# Nanobody swaps against a Ktedonobacter response regulator

The target, a response regulator transcription factor from Ktedonobacter (possibly one domain of it): MQPEVAQEQKNRTASSPSTPALLDPLTTQEQRVLRLLAAGQTYVEMAQTLIVSRNTIKTQVSSIYRKLGVSRRAEAIALAQRLSLL

The starting nanobody binder, numbered sequentially along the chain: EVKLVESGGGLVQPGGSLRLSCAASGSTSPFRLMGWYRQTPGKQRDLVADITIGGSPLYGDSVKGRFTISRDNTKNTVYLQMNSLKPEDTAVYYCYGALGAGSLYWGQGTQVTVSS

Every structure and every effect on binding described here is computed rather than measured.

## Step 1: valine in place of Arg32, tyrosine in place of Gly100

These two binder swaps score above the starting design and are carried forward. In CDR1, Val32 gives up arginine's hydrogen bond to the backbone of target Ala38 but still rests against target Ala39. In CDR3, Tyr100 packs against that same alanine, which glycine only grazed, and neighbouring Ala101 gains a backbone hydrogen bond to it. Covering this small nonpolar residue plausibly helps, though neither swap can be credited alone.

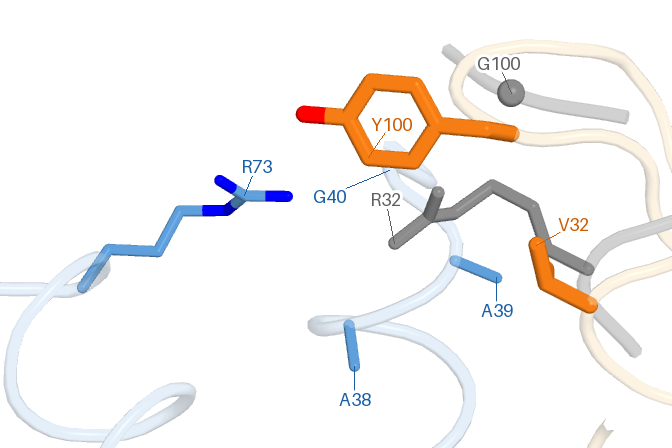
Val32 and Tyr100 near target Ala38, Ala39 and Gly40, with old side chains gray, new ones orange and target residues blue. In every panel, a dashed line is a polar contact in that particular model; the discussion ignores those that don't recur across predictions.

## Step 2: methionine in place of Leu104

Methionine at this CDR3 position scores about level with the best design so far, so leucine stays. Leucine lies against target Thr49, while methionine only brushes target Leu36, Gln41 and Thr49. That packing seems to matter little.

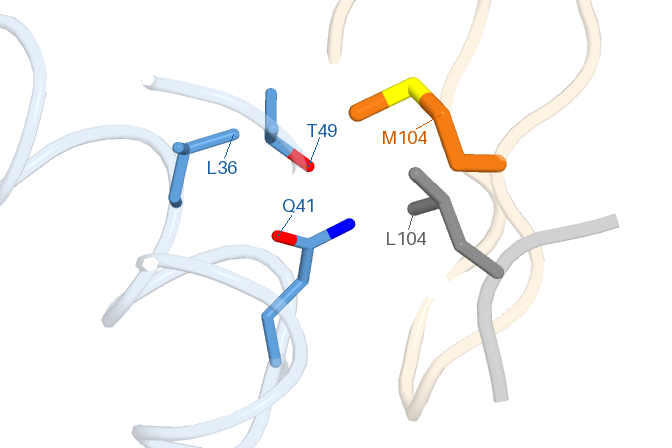
Methionine in place of Leu104, near target Leu36, Gln41 and Thr49.

## Step 3: alanine in place of Ser56

With alanine here in CDR2, the binder scores above the best design so far, and the swap is kept. Serine's hydrogen bonds to target Arg35 and the target Ser84 backbone disappear, while the main-chain bond to Arg35 and the packing against target Leu86 remain. The hydroxyl's bonds may not repay the cost of shedding water beside a leucine.

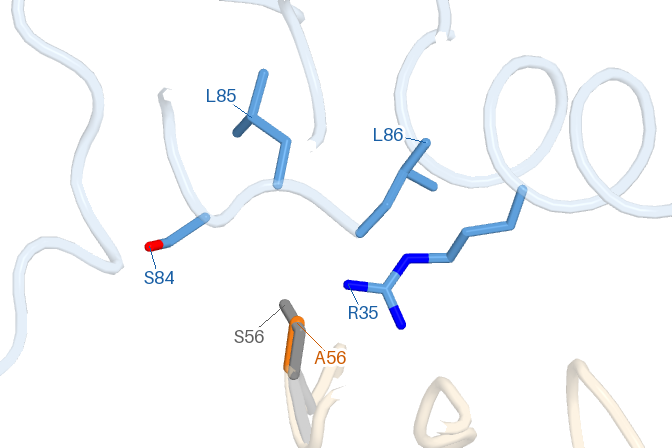
Alanine in place of Ser56, near target Arg35, Ser84 and Leu86.

## Step 4: serine in place of Ala56, glutamine in place of Leu104

This pair scores below the best design so far and is dropped. Ser56 keeps alanine's contacts, and Gln104 trades packing against target Thr49 for a hydrogen bond. Elsewhere, binder Asp46 gains a salt bridge to target Arg32, binder Tyr37 loses its hydrogen bond to that arginine, and binder Thr52 comes away from target Arg35. Undoing step 3 probably contributes, but glutamine's share is unknown.

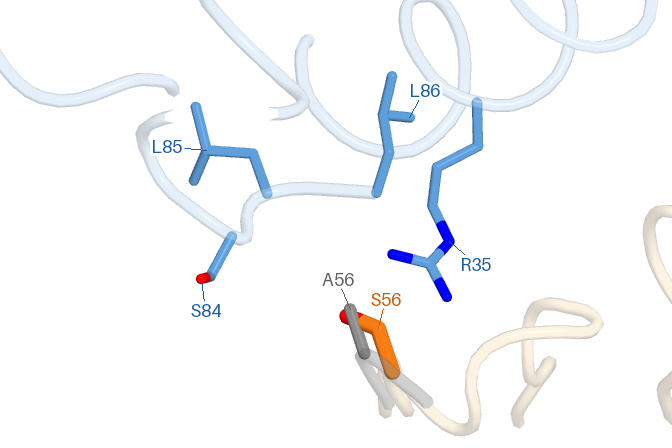
Serine in place of Ala56, near target Arg35, Ser84 and Leu86.

## Step 5: asparagine in place of Pro57

Asparagine scores far below the best design so far, and proline stays. This CDR2 proline hardly meets target Arg35, and the variant has no reliably predicted complex, so contacts do not explain the drop. The rigid ring may hold its neighbours in position.

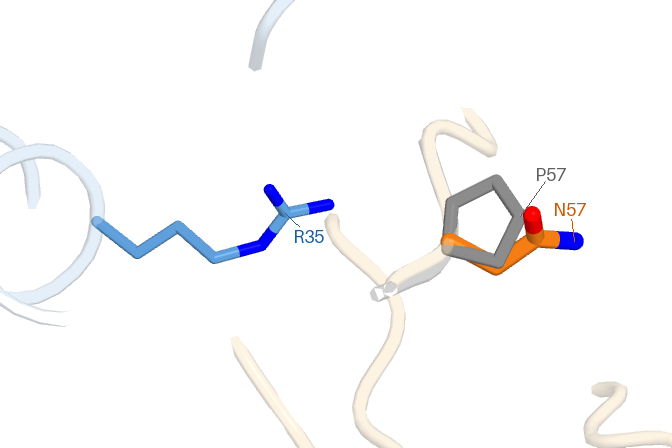
Asparagine in place of Pro57, near target Arg35.

## Step 6: glycine in place of Ala56, alanine in place of Pro57, tryptophan in place of Tyr100

Together these swaps score far below the best design so far and are discarded. Beforehand, Ala56 contacts target Arg35 and Leu86, and Tyr100 covers target Ala39; afterwards the binder's placement is uncertain. Adding glycine while removing proline could loosen CDR2, or tryptophan could be too bulky.

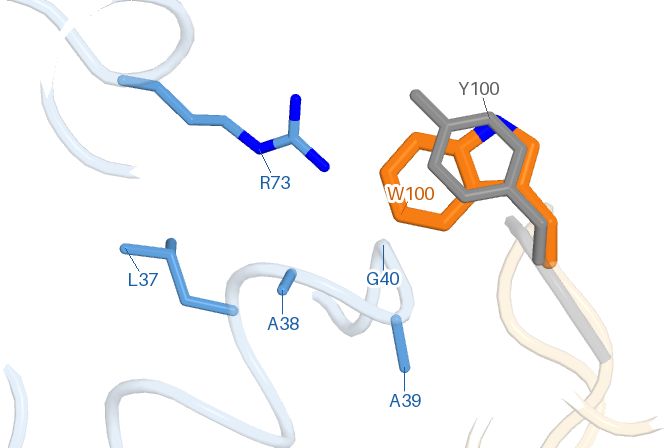
Tryptophan in place of Tyr100, overlaid on the earlier pose near target Ala38, Ala39 and Gly40.

## Step 7: aspartate in place of Tyr59, proline in place of Gly102

The resulting binder scores far below the best design so far and is set aside. Tyr59 in CDR2 only skims target Thr28, as Gly102 in CDR3 does target Ala39, and the new contacts cannot be assigned. Such light contacts explain little, so a change in loop shape may be responsible.

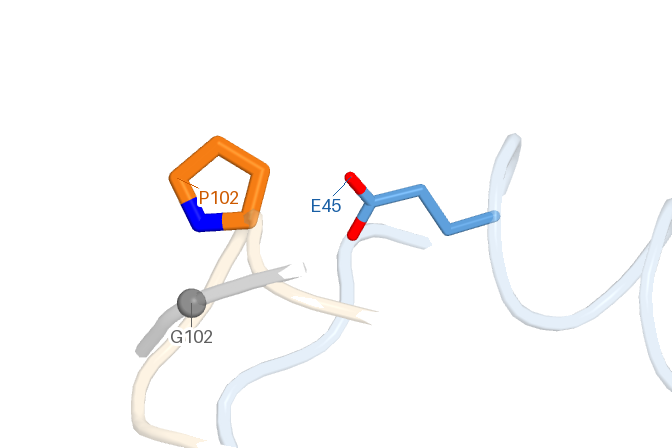
Proline in place of Gly102, near target Glu45.

## Step 8: proline in place of Ile51, arginine in place of Ala101

Neither swap is kept, as the pair scores far below the best design so far. Binder Ile51 in CDR2 scarcely reaches target Arg35, while Ala101 bonds backbone to backbone with target Ala39. The variant yields no dependable pose. Proline might disrupt the strand entering CDR2, or arginine might crowd CDR3.

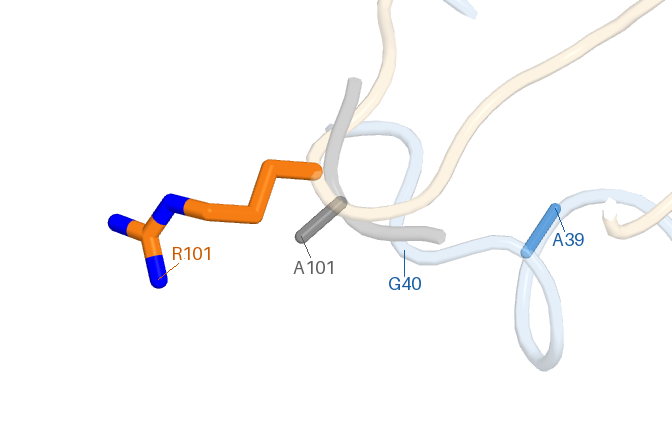
Arginine in place of Ala101, overlaid on the earlier pose near target Ala39 and Gly40.

## Step 9: valine in place of Thr52, glutamate in place of Leu58, valine in place of Gly102

This combination scores far below the best design so far and is dropped. In CDR2, Thr52 lies against target Arg35 and Leu86, and Leu58 against target Gln31, Arg32 and Arg35; Gly102 grazes target Ala39. How the variant sits is unresolved. Glutamate may look suited to arginines, but leucine's nonpolar packing along the helix could matter more, and either valine could also hurt.

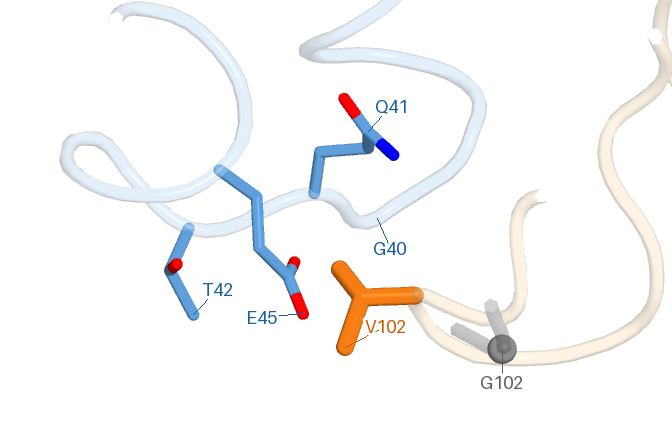
Valine in place of Gly102, overlaid on the earlier pose near target Gly40, Gln41 and Glu45.

## Step 10: glycine in place of Ala101

Glycine scores above the best design so far and is carried forward. The backbone hydrogen bond with target Ala39 persists, and the backbone of binder Gly102 gains one to target Gln41. Removing the methyl group may let CDR3 settle more comfortably.

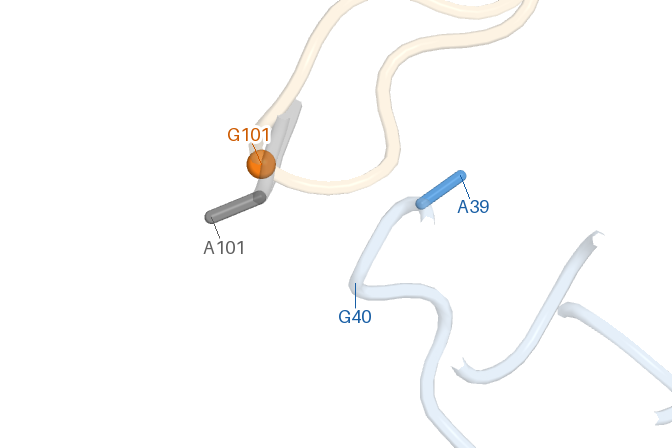
Glycine in place of Ala101, near target Ala39 and Gly40.

## Step 11: valine in place of Leu33, valine in place of Ile51, proline in place of Gly101

The three swaps together score above the best design so far, and all are kept. Val33 in CDR1 still rests on target Arg35, and Val51 still hardly reaches it. Pro101 loses the backbone bond to target Ala39, which binder Gly102 now makes. New packing joins binder Val32 to target Ala38, binder Ala56 to target Leu85, and binder Leu58 to target Thr28. This suggests a snugger overall fit, though no single swap can claim it.

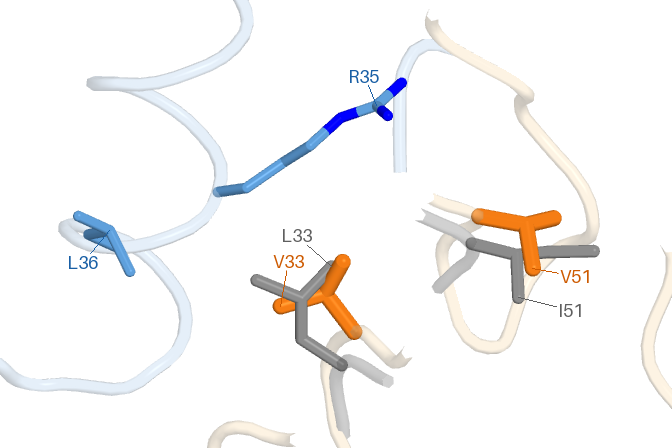
Valines in place of binder Leu33 and Ile51, near target Arg35 and Leu36.

## Step 12: threonine in place of Gly102

With threonine, the binder scores far below the best design so far, so glycine stays. Thr102 retains the backbone bond with target Ala39 and adds packing against target Gly40, but binder Ala56 loses target Leu85 and Leu86. A side chain here may tilt CDR2 off those leucines.

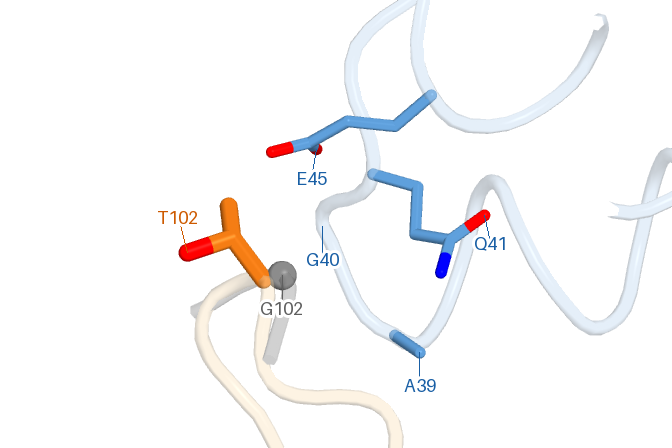
Threonine in place of Gly102, near target Ala39, Gly40 and Gln41.

## Step 13: arginine in place of Val32, glycine in place of Tyr100

Restoring these starting residues scores far below the best design so far, and the reversal is discarded. Val32 and Tyr100 together cover target Ala38, Ala39 and Gly40; without them, no trustworthy pose emerges. As in step 1, the pair appears to suit this patch of small residues.

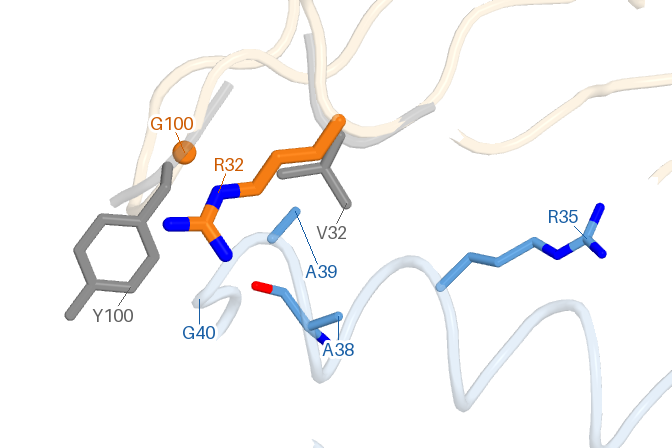
Binder Arg32 and Gly100, overlaid on the earlier pose near target Ala38, Ala39 and Gly40.

## Step 14: valine in place of Gly54

Valine in this CDR2 position scores below the best design so far and is not kept. It presses against target Leu86, which glycine only brushed, while binder Ala56 loses its packing with target Leu85 and Leu86. The new contact seems to displace more useful ones.

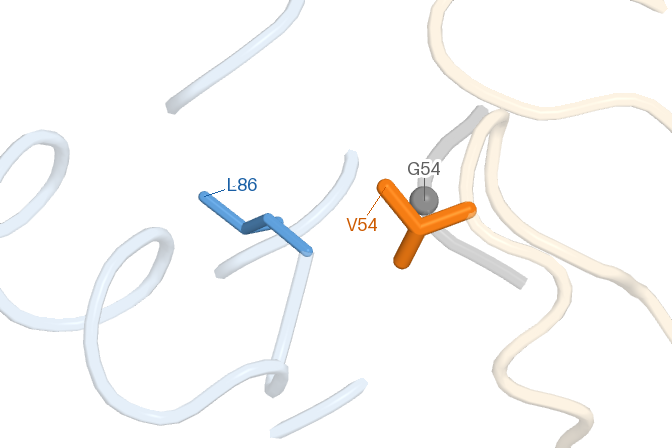
Valine in place of Gly54, near target Leu86.

## Step 15: leucine in place of Val32

Although only one carbon larger, leucine scores far below the best design so far, and valine stays. Both pack against target Ala38 and Ala39, but binder Ala56 again parts from target Leu85 and Leu86. The longer side chain may prop the binder away from them.

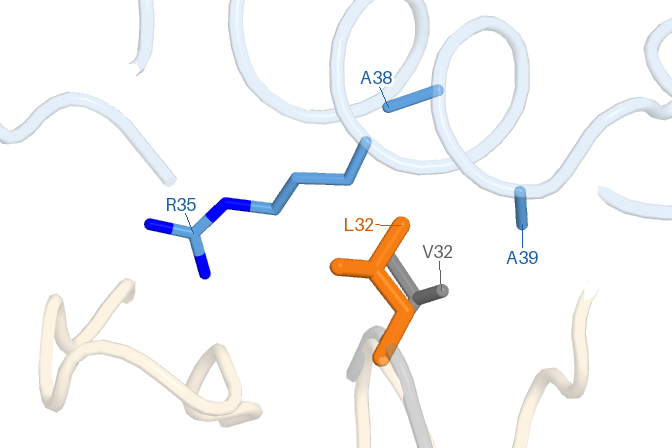
Leucine in place of Val32, near target Arg35, Ala38 and Ala39.

## Step 16: tyrosine in place of Asp50

The tyrosine variant scores far below the best design so far and is dropped. Asp50 in CDR2 forms a salt bridge with target Arg35, whereas the variant cannot be placed with confidence. A large neutral ring cannot supply that charge pairing and probably crowds the arginine too.

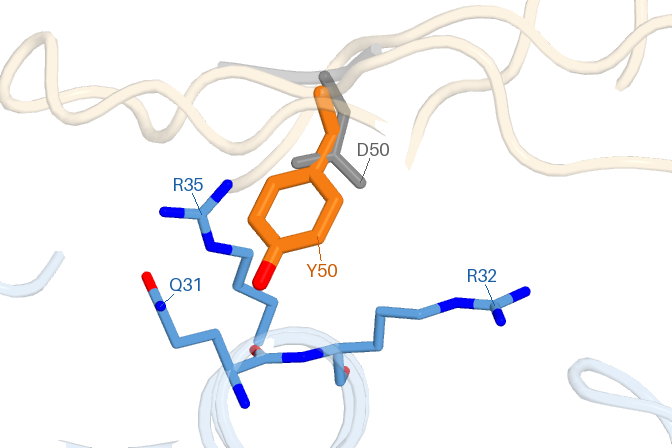
Tyrosine in place of Asp50, overlaid on the earlier pose near target Gln31, Arg32 and Arg35.

## Step 17: tryptophan in place of Thr52, valine in place of Ala56

Enlarging both residues scores far below the best design so far, so neither swap stays. Thr52 and Ala56 fit against target Arg35 and Leu86, with Ala56 also reaching target Leu85. The variant's contacts are uncertain, but this corner likely lacks room for the added bulk.

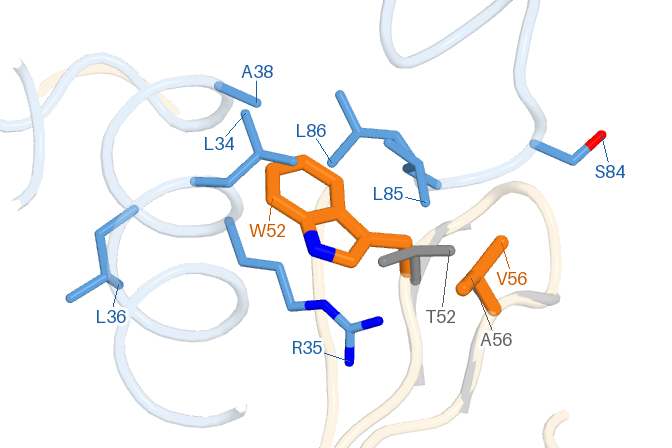
Trp52 and Val56, overlaid on the earlier pose near target Arg35, Leu85 and Leu86.

## Step 18: alanine in place of Asp50, tyrosine in place of Val51, phenylalanine in place of Leu99

This trio scores far below the best design so far and is discarded. Alanine cannot make Asp50's salt bridge with target Arg35. Val51 and CDR3's Leu99 only skim target Arg35 and Ala39 respectively, and no reliable pose shows where their replacements go. Losing the charge is a plausible cause, consistent with step 16, though the aromatic rings may also distort the binder.

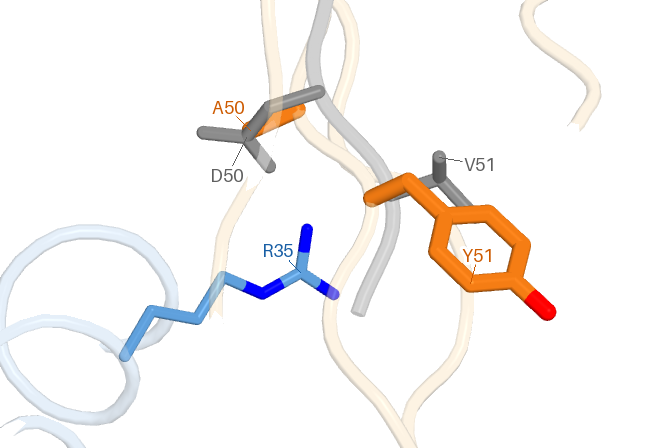
Ala50 and Tyr51, overlaid on the earlier pose near target Arg35.

## The final design and what this target wants

The overall best design comes from step 11 and scores far above the start, with a confidently predicted interface. It carries Val32, Val33, Val51, Ala56, Tyr100 and Pro101.

Its sequence: EVKLVESGGGLVQPGGSLRLSCAASGSTSPFVVMGWYRQTPGKQRDLVADVTIGGAPLYGDSVKGRFTISRDNTKNTVYLQMNSLKPEDTAVYYCYGALYPGSLYWGQGTQVTVSS

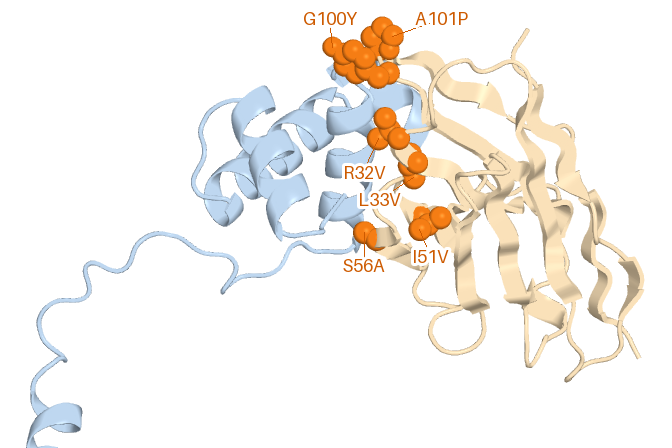
The final complex, with the target pale blue, the binder pale orange and side chains that differ from the start as orange spheres.

The predictions favor a binder built around target Arg35. Binder Asp50 supplies the opposite charge, the Ala56 backbone adds a hydrogen bond, and Val33, Thr52 and Leu58 pack around it. On one side, small, nonpolar Ala56 meets target Leu85 and Leu86. On the other, compact Val32 and aromatic Tyr100 cover target Ala38 to Gly40, while Gly102 bonds to the target Ala39 backbone.

The framework also contributes in the model, though no step tests it: binder Tyr37 and Leu47 meet target Arg32, binder Gln44 and Arg45 meet target Ile51, and Arg45 bonds to the target Thr49 backbone.

The predictions disfavor replacing binder Asp50 or Pro57, and adding bulk at 32, 54 or 102, or at 52 and 56 together. They favor a close fit across the whole site over an extra local contact that pulls CDR2 off the target's two terminal leucines.